# Designing a minibinder against an ASCH domain-containing protein

The target is an ASCH domain-containing protein from the TACK group.

Target sequence: MPTFLAKKEVFIWLMQGKKTIDVRKGNPQRGGTIQFICGPHRLLLRVVETQSGRLSDVIRPDNFRQVIPSATSVDDAVAYLRRIYGVYDGVFTAYTVAP

Starting binder sequence: GEEEDEEEWFKDEDLIFEIRGNPEKIYNLVKKASPKVRRKVARYLPYMKNELSPKEIKKLKKLLGV

Predicted starting complex, target first:
Amino acid sequence: MPTFLAKKEVFIWLMQGKKTIDVRKGNPQRGGTIQFICGPHRLLLRVVETQSGRLSDVIRPDNFRQVIPSATSVDDAVAYLRRIYGVYDGVFTAYTVAP
Amino acid sequence: GEEEDEEEWFKDEDLIFEIRGNPEKIYNLVKKASPKVRRKVARYLPYMKNELSPKEIKKLKKLLGV
Repeated sequence: MPTFLAKKEVFIWLMQGKKTIDVRKGNPQRGGTIQFICGPHRLLLRVVETQSGRLSDVIRPDNFRQVIPSATSVDDAVAYLRRIYGVYDGVFTAYTVAP
Repeated sequence: GEEEDEEEWFKDEDLIFEIRGNPEKIYNLVKKASPKVRRKVARYLPYMKNELSPKEIKKLKKLLGV
């Protein structure tokens, strides 16, 4: 079961169901369930689907709001991920998650 | 009061998690961090292995003294 760190705002989006796609650096980790951690708080979501590619492959016009609910464009969502990962331009995996 | 301090708790995690996959930023954080924040980075280090390379983790461990 993969365990992913989430800052407060991201963790709240996941709990609310506003964020249904979580994008992480690297190839897909195995497991049908992800544990998200924010401080003492834990949230388990099941993995519905994964898609891997470059960041521009996994964040698209049709899905960027499910990745970053506050984003107003693909570029805005990409910029959000760039703050976390800097210049890394290898493989990213988008995990579609549900309760 | 001590029973309502969840907002204070999230500040350290937000700082760490916002930059968790950016090695230069996480290194600079650890170099300047209080002992409290350094302990939190060390606590979350096992989960950061998914987000940083082995070389980057090695350097981070050296900076933390672990």

All structures and binding outcomes here are computer predictions, not measurements.

## E13N/F17A

This mutant is a better predicted binder than the starting design and becomes the current lead. In the binder's first helix, E13 only rests against target G39, whereas N13 hydrogen-bonds to the backbone of target A6 and G39 and packs against C38. A17 keeps the phenylalanine's contacts with target L5 and K7 but gives up A6. A short, neutral amide plausibly suits this exposed backbone, though the swaps share the credit.

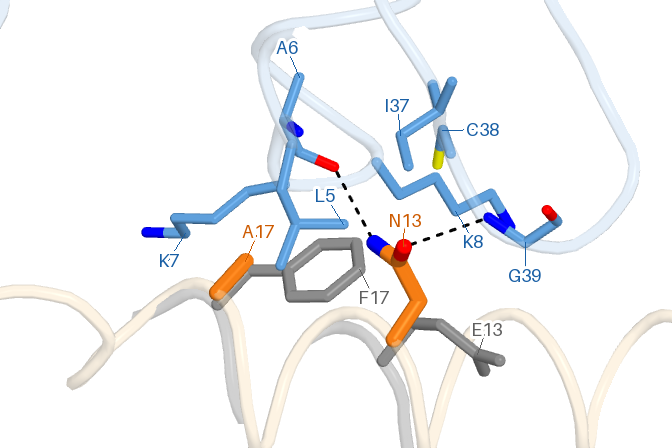
E13N and F17A beside target L5, A6, K7, C38 and G39, with old side chains gray, new ones orange and target residues blue. Only one of the repeated predictions is pictured each time, with dashes for its possible hydrogen bonds; the discussion ignores those that don't recur across predictions.

## F10I/E18Y/K25R/E51I

These swaps give a far poorer predicted binder, with no reliable bound structure. In the lead, F10 packs against target K8, C38 and H41, E18 forms salt bridges with target K7 and R83, and E51 pairs with target R24. The binder's K25 only grazes the target. Removing an aromatic ring and acids that face basic residues could each be costly.

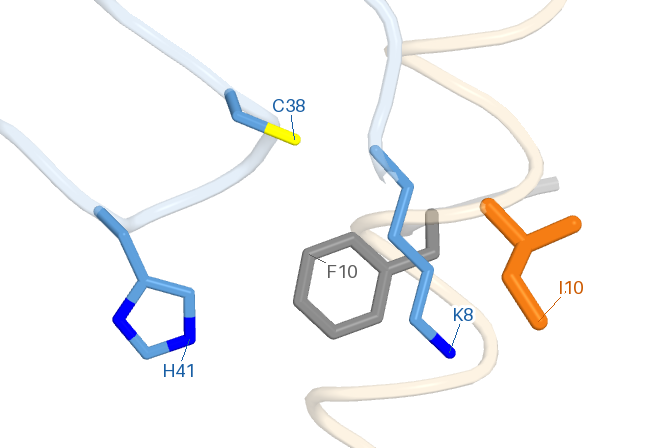
F10I laid onto the earlier design's pose, near target K8, C38 and H41.

## E6D/N13Y/E18A/R20L

The result is a far poorer predicted binder than the current lead. Y13 still hydrogen-bonds to the target's backbone, now at A6 and I37, but A18 cannot form salt bridges. L20 trades the arginine's contacts with target I84 and Y85 for L5, and D6 loses a faint touch on target H41. The lost polar contacts may outweigh the tyrosine's added packing.

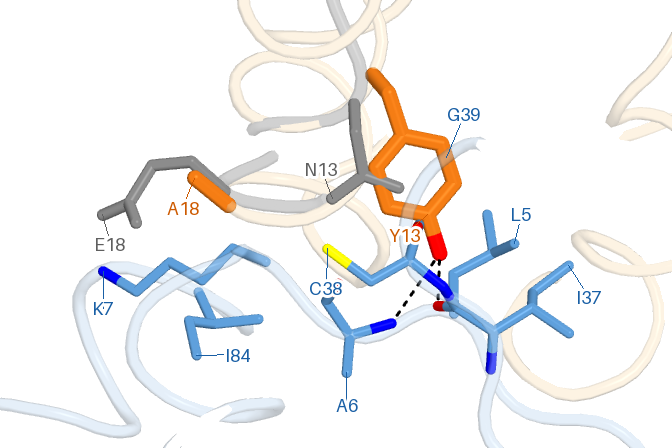
N13Y and E18A with target L5, A6, K7, I37, C38, G39 and I84.

## K58E/L60I

This mutant is about as good a predicted binder as the current lead, which stays. Both positions lie in the binder's fourth helix and make no lasting target contact before or after, which may be why even a charge reversal is tolerated.

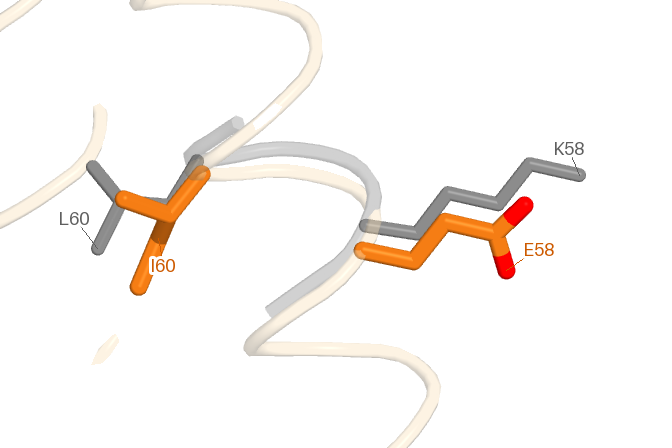
K58E and L60I, with no target residue close enough to draw.

## W9F/N13E/A17E/R20K

Together these make a far poorer predicted binder. F9 keeps the tryptophan's contacts with target G39 and P40, and E17 adds one with target A6. However, E13 gives up the asparagine's backbone hydrogen bonds, and K20 loses target I84 and Y85 while staying near the positive R24. Those losses are plausible causes.

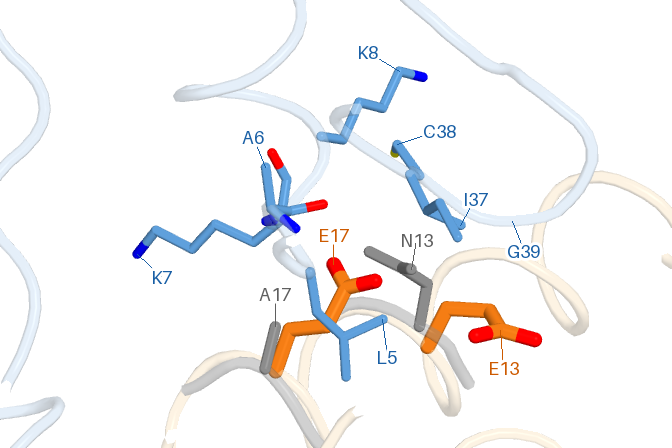
N13E and A17E among target L5, A6, K7, C38 and G39.

## E18V/Y47W

The pair yields a far poorer predicted binder. V18 loses the salt bridges to target K7 and R83. In the third helix, W47 adds target L5 to the tyrosine's contacts with T3 and I37, but the binder shifts and its N13 loses the hydrogen bond to target A6. Either the missing charge or the larger ring could cause the shift.

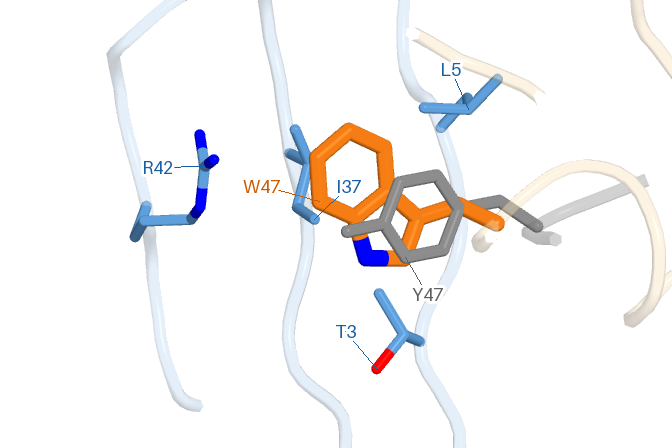
Y47W near target T3, L5, I37 and R42.

## E6L/R20K

A far poorer predicted binder results, and it cannot be placed on the target with confidence. The lead's E6 only brushes target H41, while its R20 packs against target I84 and hydrogen-bonds to Y85. Lysine keeps the charge but lacks arginine's broad, flat guanidinium group, making R20K the likelier, though unproven, cause.

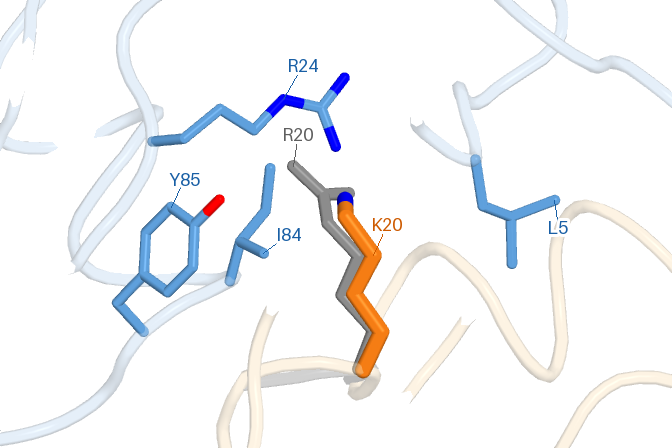
R20K beside target L5, R24, I84 and Y85.

## A17F/G21F/Y44F/E51Y

This mutant is a far poorer predicted binder, with no dependable docking position. It restores a ring against target L5 and K7, replaces a flexible loop glycine near target I84, and removes the hydroxyl from Y44, which packs on target L5 and I37. It also removes the acid that pairs with target R24. Crowding and lost charge may both contribute.

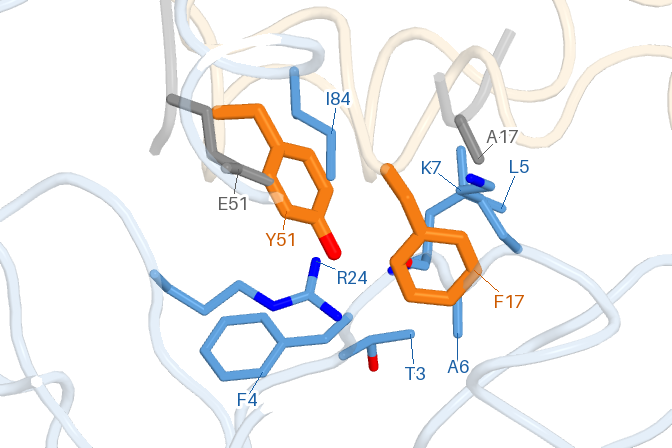
A17F and E51Y laid onto the earlier design's pose, near target T3, L5, K7, R24 and I84.

## A17W/R20Y

These swaps make a poorer predicted binder than the current lead. W17 reaches well beyond the alanine, touching target V10, Y80 and I84 and hydrogen-bonding to the backbone of L5. Y20 leaves target I84 and Y85 and hydrogen-bonds to R24, which loses its salt bridge to binder E51. The wider contact apparently does not repay what is displaced.

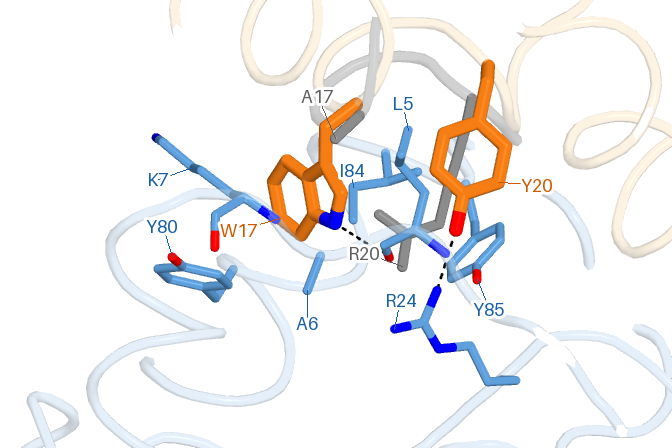
A17W and R20Y with target L5, K7, R24, Y80, I84 and Y85.

## P23G/K40R/K55E/L60I

This mutant is a better predicted binder and takes over as the current lead. The swaps lie in the second, third and fourth helices, and none steadily touches the target before or after. Binder E6 now packs against target P40. A subtle adjustment of the fold is possible, but the contacts do not clearly explain the gain.

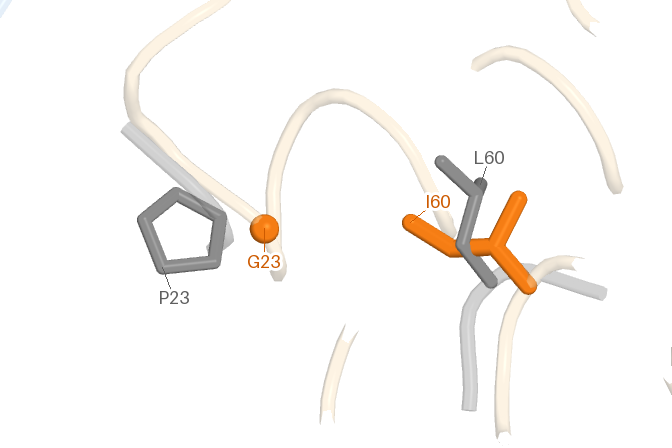
P23G and L60I, with no target residue in drawing range.

## W9F/A17E

Against the current lead, this is a far poorer predicted binder. F9 still meets target G39 and P40, and E17 adds target A6 to the alanine's contacts. Elsewhere, binder I16, Y44 and E51 lose their contacts with target L5, I37 and R24, respectively. A smaller ring at position 9, or a charge beside the target's hydrophobic L5, may unsettle the fit.

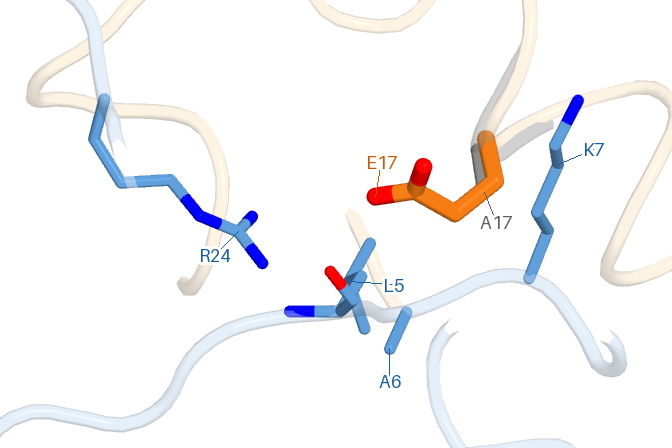
A17E next to target L5, A6, K7 and R24.

## N13V/E18M/R20Q/Y47Q

The combination is a far poorer predicted binder and has no trustworthy bound structure. Valine cannot make N13's side-chain hydrogen bonds, and methionine cannot make E18's salt bridge to target R83. The glutamines replace an arginine lying against target I84 and a ring covering target T3 and I37. No single cause can be picked out.

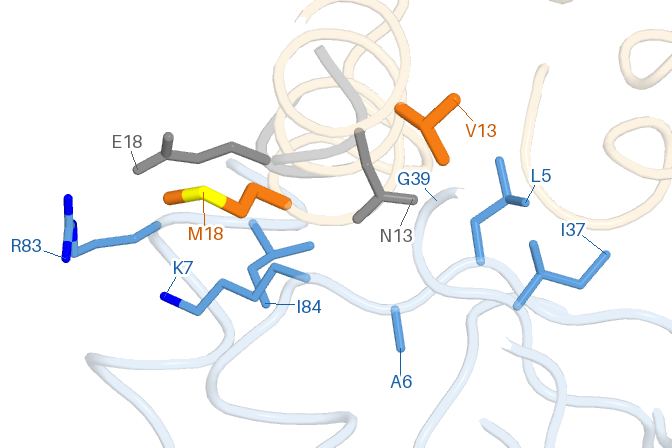
N13V and E18M near target A6, K7, G39, R83 and I84.

## I26L/K36R

These swaps produce a better predicted binder, which becomes the current lead. Both are conservative changes, in the second and third helices, with no steady target contact in either form. Binder D14 gains packing against target K8, but the contacts leave the improvement largely unexplained.

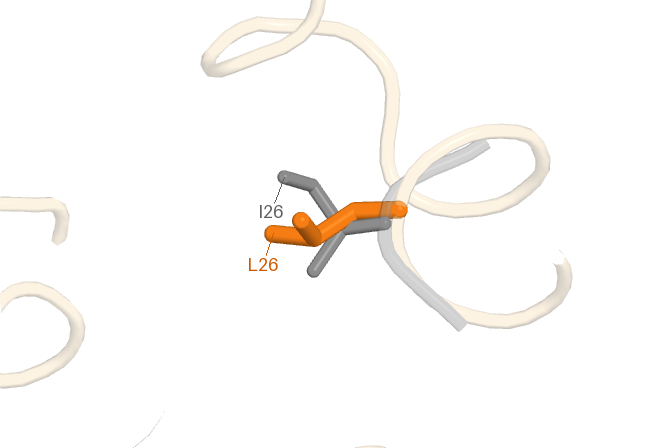
I26L, with no target residue near enough to show.

## R20N/K49F

This mutant is a far poorer predicted binder. The shorter N20 only skims target I84 and Y85, which the arginine engages, and binder E51 loses its salt bridge to target R24. Loop position 49 has no steady target contact as either residue. Lost reach at position 20 is the more direct explanation, though F49 could alter its loop.

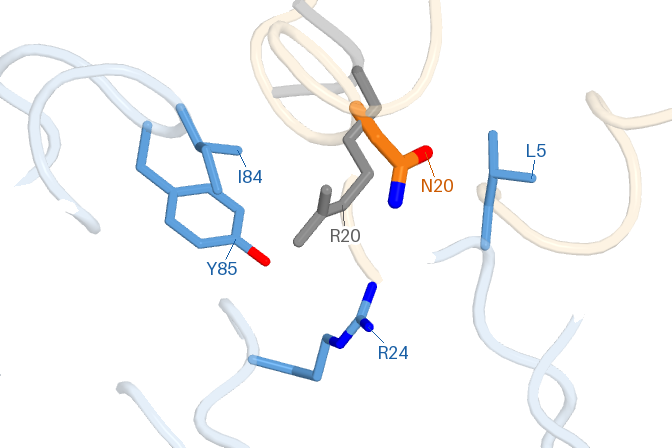
R20N with target L5, R24, I84 and Y85.

## N13D/Y47I

The outcome is a far poorer predicted binder. D13 matches asparagine in size but cannot donate side-chain hydrogen bonds, and it keeps only a contact with target G39. I47 retains target T3 but loses I37, as does binder Y44. Both the amide and the ring may therefore matter.

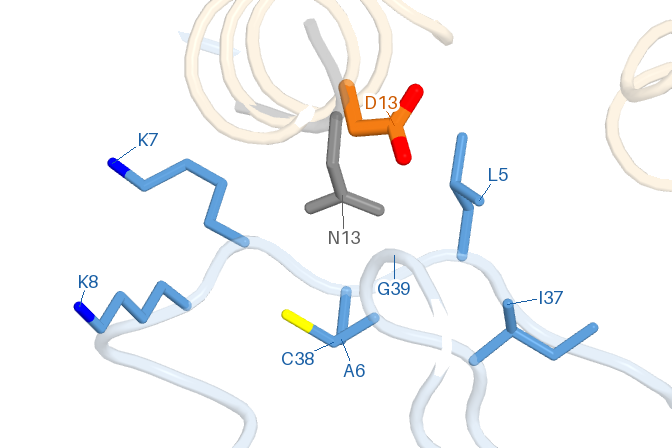
N13D among target A6, K7, I37, C38 and G39.

## N13T/I16K/E18D/N50Q

This mutant is a far poorer predicted binder, and its placement on the target is uncertain. It removes the amide at position 13, puts a charge near target L5 and shortens E18, which in this lead only grazes the target. It also lengthens N50, which hydrogen-bonds to the backbone of target N27 and packs against Q29. These polar contacts may need a precise side-chain length.

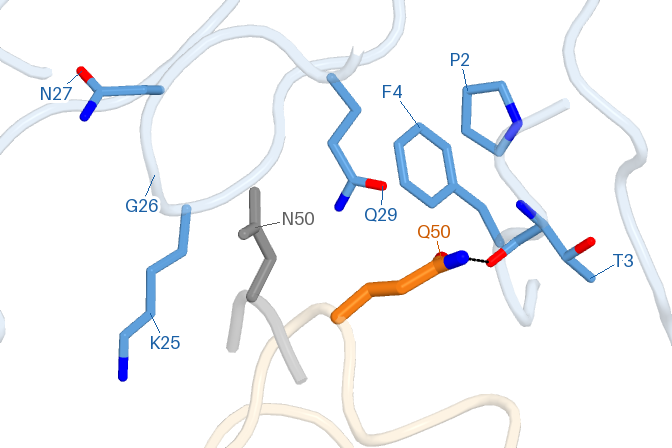
N50Q near target K25, G26, N27 and Q29.

## The final design

The best design carries E13N/F17A, P23G/K40R/K55E/L60I and I26L/K36R. It is a far better predicted binder than the start, with a confidently modelled interface.

Final sequence: GEEEDEEEWFKDNDLIAEIRGNGEKLYNLVKKASPRVRRRVARYLPYMKNELSPEEIKKIKKLLGV

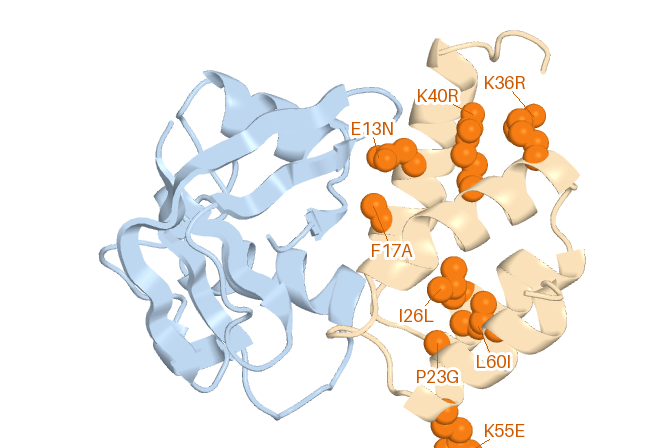
The final complex, with the target pale blue, the binder pale orange and side chains that differ from the start as orange spheres.

## What this target wants from a binder

The predictions favor a first helix that lies along target residues 5–8 and 38–41. It carries aromatic W9 and F10, a neutral amide at 13 and an aspartate at 14 to hydrogen-bond with target backbone, and a small side chain at 17. Binder Y44 and Y47 cover the target's T3, L5 and I37. In the loops, R20 reaches target I84 and Y85 despite the like charge of nearby R24, N50 meets target N27 and Q29, and E51 pairs with target R24.

Every mutant replacing N13, A17, E18, R20, Y47 or E51 is a poorer predicted binder, even though E18 ends with little direct contact. The predictions thus argue against an acid at 13, bulk or charge at 17, and removing the glutamates that face the target's basic residues. Because swaps always come in groups, each preference is an inference. Once N13 and A17 are in place, the predicted gains come from changes away from the interface that leave these contacts largely intact.